Design review of a minibinder against TusB

The starting design was a helical minibinder of 65 residues, modelled against the sulfur transfer complex subunit TusB from Buchnera aphidicola.

Target sequence: MLHILLHSPYKISIKSLLSLSSETDDLVCIQDGVILGIKNNIYFKKIHFFFKIIYFLEDDLYARGLYKFILKSDKIIDYNCFVKLTAKHKKSITW

Starting binder sequence: MSEEEKERLVRELVKEILSDYPESLQERAIKILLRRVKGMSFEEMVERFPEVFEDADEVIKRLNN

Here is the predicted structure of the unmutated complex.
């Protein structure tokens, strides 16, 4: 299953996100969700165990002026890759 | 490092990171991480999962003393 994080991790129930996750699930952060990927974000440290891969949409990082604050190891994707991710998974849930 | 020492380290680190979360989520994360690091050297674990193992030195000192 693909989890699509649209809202800031500070504005959602992290416990609910983790309760619905499976270790084979991916997380893609778009819109305000890209805040999860900035350096020293406390929620990333807690949630990364529960997802296979966590992706961050490049366009939304740029739109928020966050691209230079992202960790080098974060998986940054373009919109084309995002579309492919949504097609790859049979189900998605939005946060 | 032995697999037994690895399990003790992983358990301590995950419980610290997730200390404000229910034990059920802590145990789930421990099981997932142990599965992922099975057969890895400590250096590989730090390389692959730096968010967990970068700060392991303090825990290793505690476990050895």
């Amino acid at each position: 299953m693909l989890h699509i994080l649209l809202h800031s991790p500070y504005k959602i129930s992290i416990k609910s996100l983790l309760s619905l996750s499976s270790e084979t699930d991916d997380l893609v952060c778009i819109q305000d969700g890209v805040i999860l990927g900035i350096k020293n974000n406390i929620y990333f440290k807690k949630i990364h165990f529960f997802f296979k891969i966590i992706y961050f949409l490049e366009d939304d990082l740029y739109a928020r002026g966050l691209y230079k604050f992202i960790l080098k190891s974060d998986k940054i994707i373009d919109y084309n890759c995002f579309v492919k991710l949504t097609a790859k998974h049979k189900k998605s849930i939005t946060w | 490092m032995s697999e037994e020492e690895k399990e003790r380290l992983v358990r301590e680190l995950v419980k610290e990171i997730l200390s404000d979360y229910p034990e059920s989520l802590q145990e789930r994360a421990i099981k997932i991480l142990l599965r992922r690091v099975k057969g890895m050297s400590f250096e590989e674990m730090v390389e692959r999962f730096p968010e967990v193992f970068e700060d392991a030195d303090e825990v290793i000192k505690r476990l050895n003393n």

The binder laid its first two helices across the target's Phe49 and Phe50, covering one or both rings with Val14, Ile17, Leu18, Leu25, Ala29 and Leu33. In the loop between those helices, its Tyr21 rested against the target's Ile14, Lys15, Leu18 and Lys46. Around the edge, the binder's Asp20, Arg35 and Asp55 formed salt bridges with the target's Lys46, Glu23 and Lys45 respectively, while its Arg28 and Arg36 hydrogen bonded to the target's backbone.

All structures described here, and all gains, losses and neutral results, were computed rather than measured. Each mutant was made from, and compared with, the best design up to that point, called the baseline.

With glutamine in place of the binder's Arg48, engagement with the target was predicted to remain steady. Neither side chain kept a consistent contact from this spot on the third helix, which probably made the charge dispensable. The baseline kept arginine.

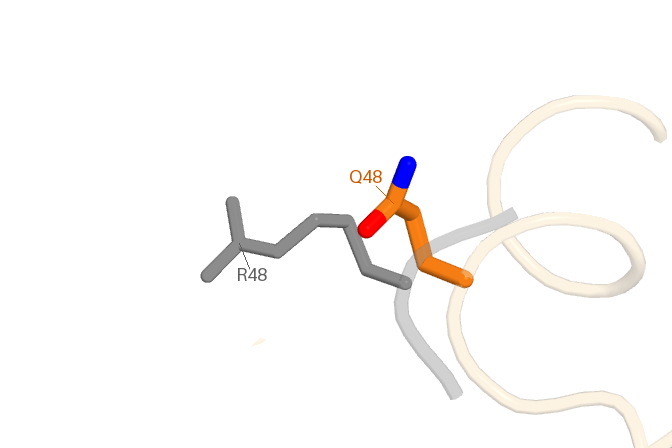
Glutamine in place of Arg48, with the old side chain gray and the new one orange; target residues, blue in the close-ups, are too distant to appear here. Dashes in these pictures mark polar contacts in a single prediction; the text follows the consensus of the predictions, so the two can differ.

For phenylalanine in place of Arg28 together with leucine in place of Ile32, the computed verdict on binding was impairment. Arg28 had hydrogen bonded to the target's Leu18 and Ser21 and leaned on Phe50, while Ile32 had touched the target's Glu23. The mutant could not be placed reliably on the target. Exchanging a polar side chain for a ring may have contributed, but the replacements could not be judged separately. Both were dropped.

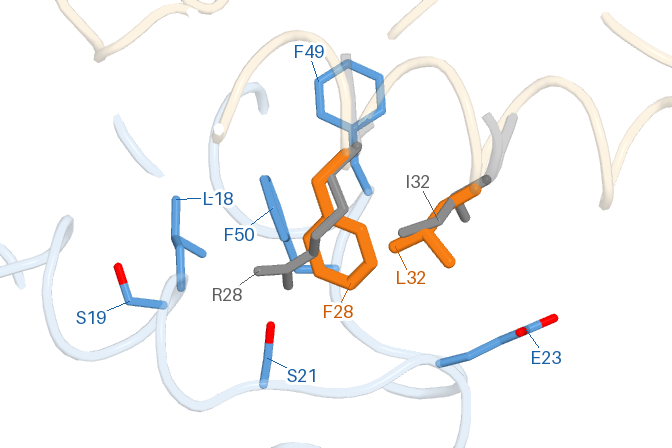
Phenylalanine at 28 and leucine at 32, near the target's Leu18, Ser21, Glu23 and Phe50.

Carrying histidine in place of Val14 and isoleucine in place of Ala29, the binder was expected to bind far worse. Both original residues had lain against the target's Phe49, and Ala29 against Phe50 too. No dependable binding position emerged. Added bulk or polarity over these rings could have been responsible, and the pair was discarded.

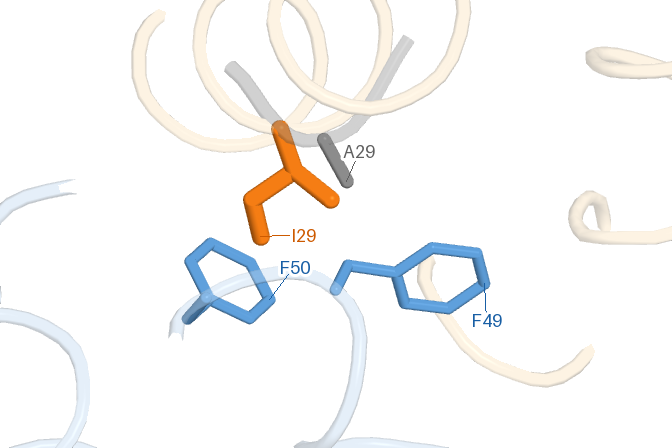
Isoleucine in place of Ala29, overlaid on the earlier design's pose beside the target's Phe49 and Phe50.

Relative to the baseline, isoleucine in place of Glu51 plus glutamine in place of Asp55 made the modelled interaction neither stronger nor weaker. Isoleucine kept the glutamate's contacts with the target's Phe44 and His48 and added Lys45. Glutamine gave up the salt bridge to that lysine, and the binder's Leu33 left the target's Phe49. Either these changes offset one another or this edge mattered little. The baseline stood.

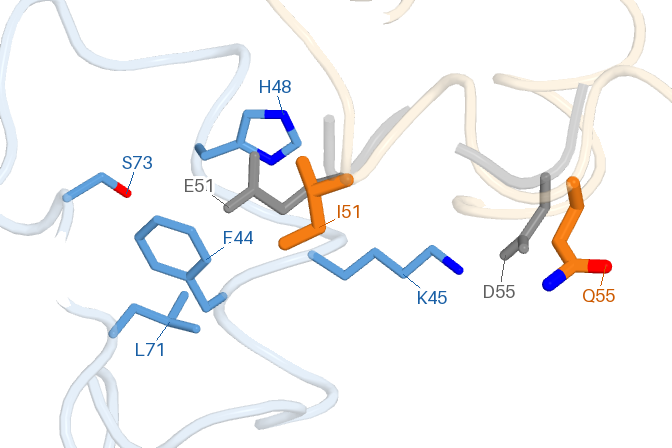
Isoleucine at 51 and glutamine at 55, by the target's Phe44, Lys45 and His48.

The model suggested that aspartate in place of the binder's Ser19 left affinity about where it was. Neither residue held on to the target from this loop position, so the new charge apparently found no partner. Serine stayed.

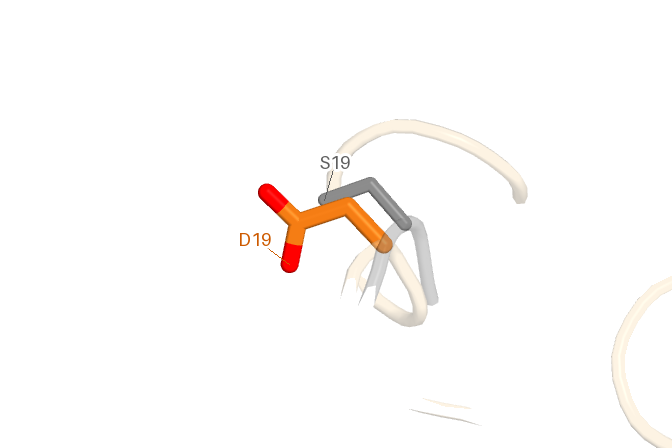
Aspartate in place of Ser19, with no target residue near enough to draw.

In the mutant with isoleucine in place of Leu33, the predicted bond was about as strong as in the baseline. Isoleucine met the target's Phe49 as leucine had, while the binder's Arg36 gained contact with that ring and its Val14 and Ile17 lost it. One hydrophobic side chain seemed to serve as well as the other, and leucine remained.

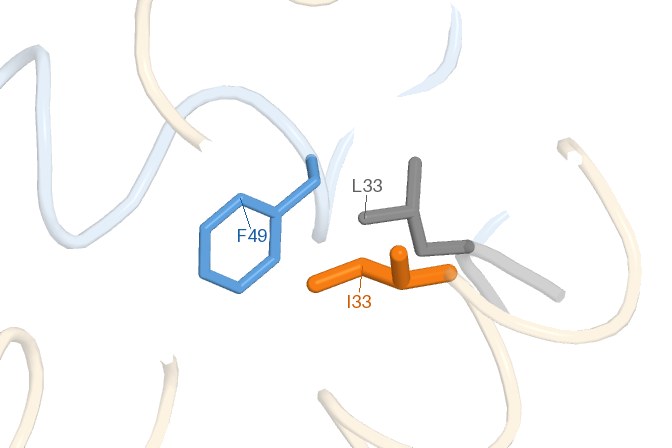
Isoleucine in place of Leu33, beside the target's Phe49.

With lysine in place of Arg28, engagement with the target likely intensified, according to the model. Arginine had bonded to the backbone of the target's Leu18 and Ser21. Lysine kept those bonds and the contact with Phe50, lost a further bond to Ser21, and reached the backbone of Ser19. Its compact amino group may have fitted better among the carbonyls at this helix end. The binder's Arg36 also gained backbone bonds to the target's Glu23 and Phe50, although a few contacts elsewhere lapsed. This mutant became the baseline.

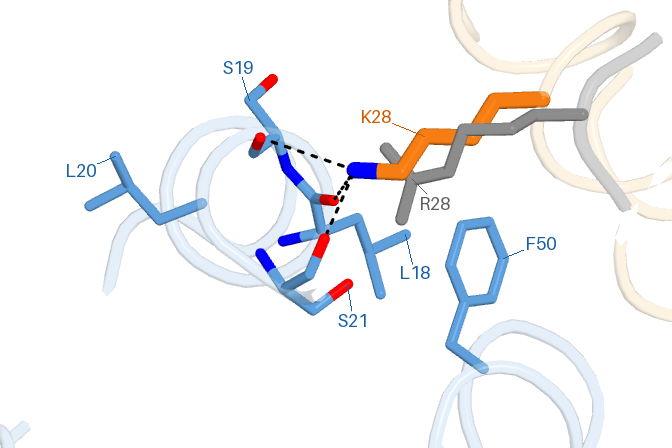
Lysine in place of Arg28, among the target's Leu18, Ser19, Ser21 and Phe50.

When phenylalanine was introduced in place of Lys28, the forecast was impaired binding. The ring still touched the target's Phe50 but made none of the lysine's backbone hydrogen bonds, and the binder's Ile32 shifted from the target's Glu23 toward Phe49. A bulky nonpolar group probably sat poorly beside exposed backbone carbonyls. Lysine was retained.

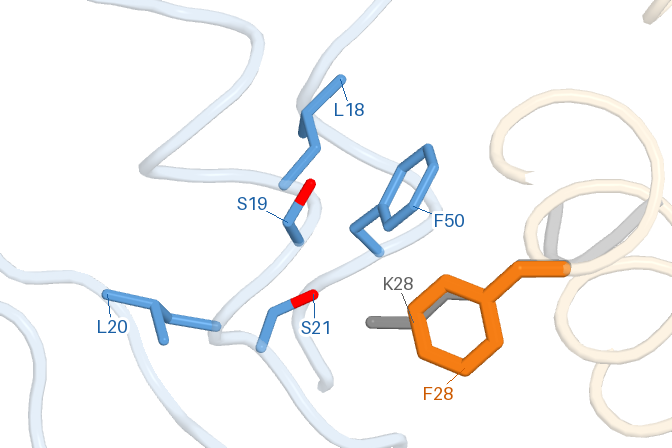
Phenylalanine in place of Lys28, facing the target's Leu18, Ser19, Ser21 and Phe50.

With lysine in place of Arg36 and histidine in place of Glu51, the binder was predicted to hold the target far less well. Arg36 had bonded to the backbone of the target's Glu23, Phe49, Phe50 and Phe51, whereas lysine reached only Phe51. Histidine kept the target's Phe44 and traded Lys45 for Leu71. Arginine's broad guanidinium group can serve several carbonyls at once, so its loss was a plausible cause, though histidine may have shared the blame. Neither was kept.

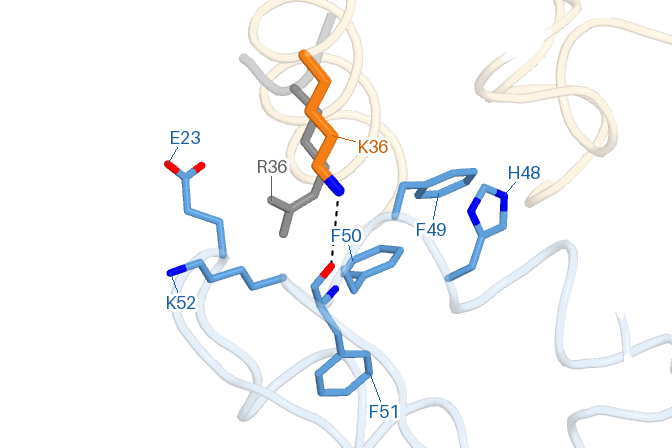
Lysine in place of Arg36, near the target's Glu23, Phe49, Phe50 and Phe51.

Against the same baseline, arginine in place of the binder's Leu18 with phenylalanine in place of Arg36 made the computed interaction far weaker. Leu18 had nestled against the target's Lys46 and Phe50, and Arg36 had supplied its backbone bonds. The model found no trustworthy arrangement for the mutant. A charge in the hydrophobic patch or a ring unable to donate hydrogen bonds could each have done the damage, and both were set aside.

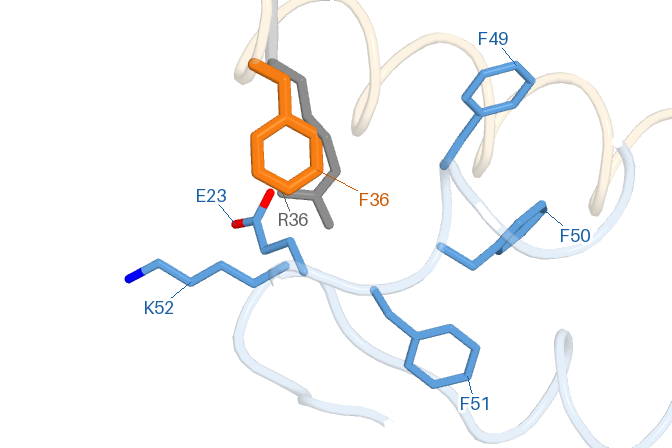
Phenylalanine in place of Arg36, with the target's Glu23 and Phe49 through Lys52.

The model put affinity lower than before with tyrosine in place of Ala29. Tyrosine kept the alanine's contacts with the target's Phe49 and Phe50, touched Lys46 and hydrogen bonded to the backbone of Lys45. However, the binder's Asp20 lost its salt bridge, Lys28 its bond to the target's Ser19, and Ile32 its contact with Phe50. The large ring seemingly pushed its neighbors out of register, and alanine stayed.

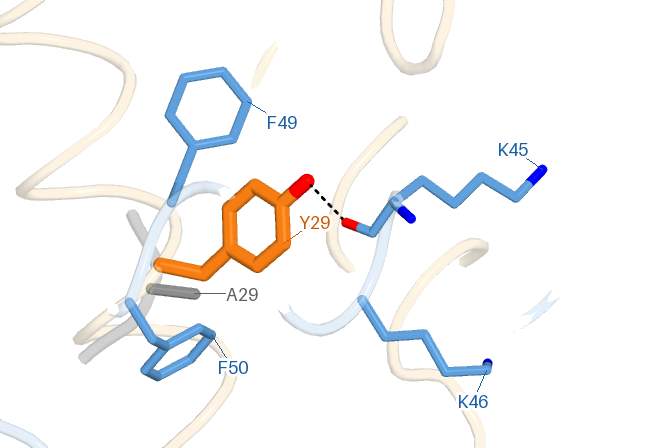
Tyrosine in place of Ala29, among the target's Lys45, Lys46, Phe49 and Phe50.

In the mutant with leucine in place of Tyr21, the modelled bond was far weaker than in the baseline. Tyrosine had spanned the target's Ile14, Lys15 and Lys46, while leucine only grazed Lys15 and Leu18. The binder's Ile17 also lost its backbone hydrogen bond to the target's Lys46. In this baseline, the ring may have helped hold the loop and the adjoining helix in position. Tyrosine was kept.

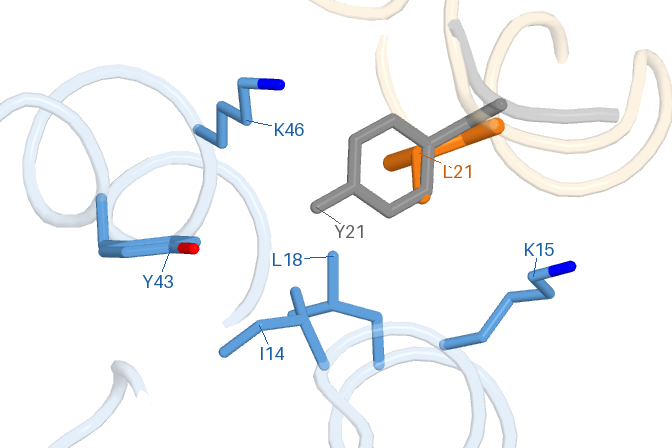
Leucine in place of Tyr21, near the target's Ile14, Lys15, Leu18 and Lys46.

Given valine in place of Asp20 and glycine in place of Ala29, the binder was expected to engage the target more strongly. Valine abandoned the salt bridge to the target's Lys46, and glycine hardly reached Phe49 and Phe50. Yet the binder's Val14 and Ile32 now met the target's Phe49, and the binder's own Phe49 met the target's His48. Removing a methyl group may have let the surfaces settle closer, although neither replacement was tested alone. Both entered the baseline.

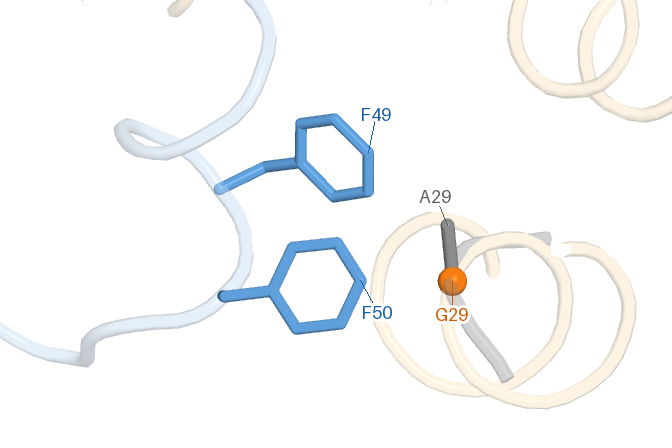
Glycine in place of Ala29, opposite the target's Phe49 and Phe50.

When leucine in place of Tyr21 was tried on this new baseline, the computed verdict was essentially no change. Of the tyrosine's three target partners, leucine kept only Lys15. The binder's Leu25 moved from the target's Phe50 to Ser19, and its Arg36 gained a backbone bond to Phe51. The contacts did not clearly explain why this replacement cost so much less than before. Tyrosine remained.

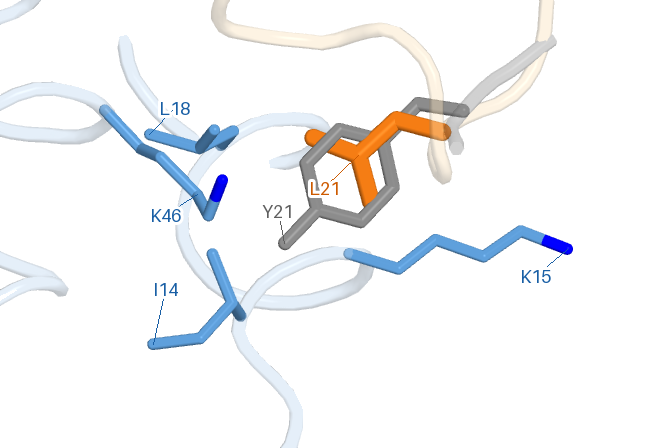
Leucine in place of Tyr21 in the newer baseline, by the target's Ile14, Lys15, Leu18 and Lys46.

With glutamate in place of Leu33, the binder was predicted to bind far worse. Glutamate still lay against the target's Phe49, but the binder's Ile32 left that ring, and its Ile17 and Arg36 lost backbone bonds to the target's Lys46 and Glu23 respectively. Since isoleucine had been tolerated, the likely cost was burying a carboxylate against an aromatic surface. The replacement was dropped.

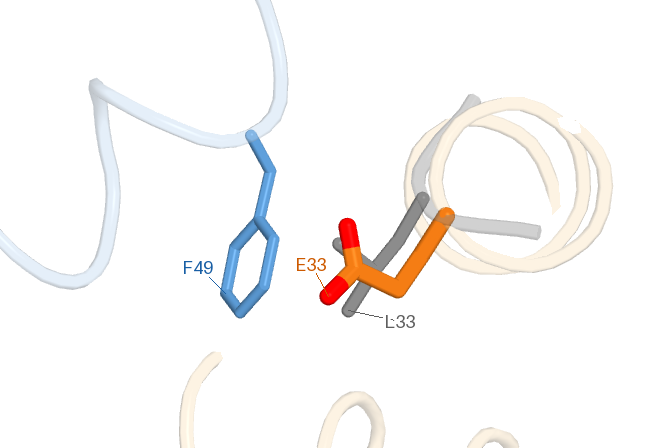
Glutamate in place of Leu33, against the target's Phe49.

Relative to the baseline, asparagine in place of Lys28 together with lysine in place of Val46 made the predicted interaction stronger. Asparagine lost the backbone bonds to the target's Leu18, Ser19 and Ser21 and only brushed Phe50. The binder's position 46, on the third helix, had no lasting target contact before or after. These contacts did not account for the gain, and neither replacement could be credited alone. Both were carried forward.

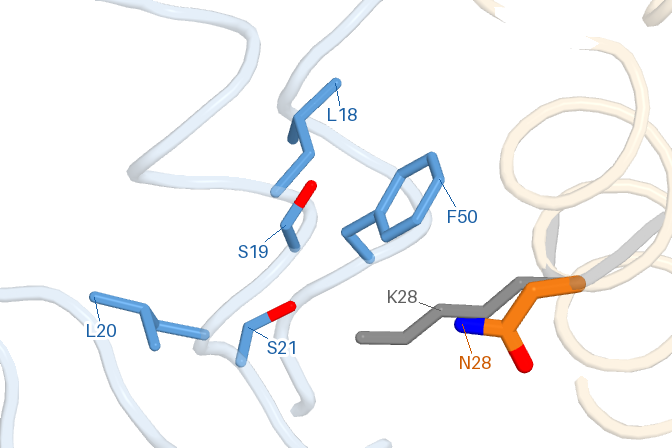
Asparagine in place of Lys28, near the target's Leu18, Ser19, Ser21 and Phe50.

That mutant was the best design overall, with a confidently modelled interface and predicted binding far better than at the start. It differed from the starting binder by Val20, Asn28, Gly29 and Lys46.

Final binder sequence: MSEEEKERLVRELVKEILSVYPESLQENGIKILLRRVKGMSFEEMKERFPEVFEDADEVIKRLNN

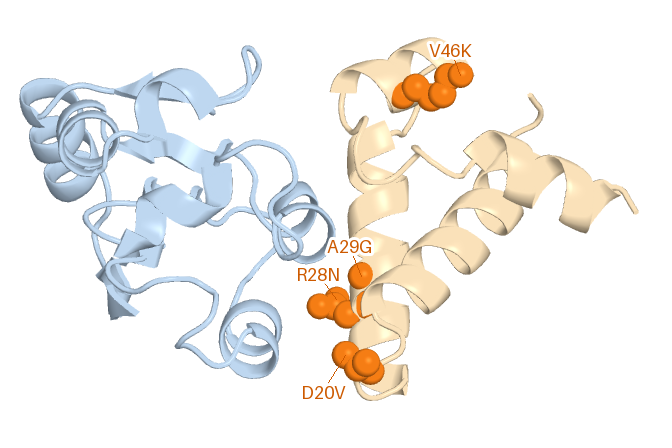
The final complex, with the target pale blue, the binder pale orange and the side chains changed from the start as orange spheres.

For this target, the predictions favored hydrophobic cover over its Phe49 and Phe50, supplied by the binder's Val14, Leu18, Leu25, Ile32, Leu33, Phe49 and Val52. They favored leucine or isoleucine over an acid at binder position 33, and a very small residue at 29, where both bulkier choices appeared in poorer mutants. Position 28 did best with a polar side chain, lysine or asparagine, and poorly with phenylalanine, although its hydrogen bonds were not indispensable.

Around that patch, the predictions favored keeping Arg36 against the target's backbone, though it was only ever replaced alongside another residue. Tyr21 was the safer choice against the target's Ile14, Lys15 and Lys46, since leucine was tolerated in just one baseline. The final design also retained Ile17 against the target's Lys45 and Lys46 and the salt bridge from Arg35 to its Glu23, both untested, while the salt bridges to those two lysines appeared expendable. The main things to avoid, on these predictions, were crowding the target's two phenylalanines and burying charge against them.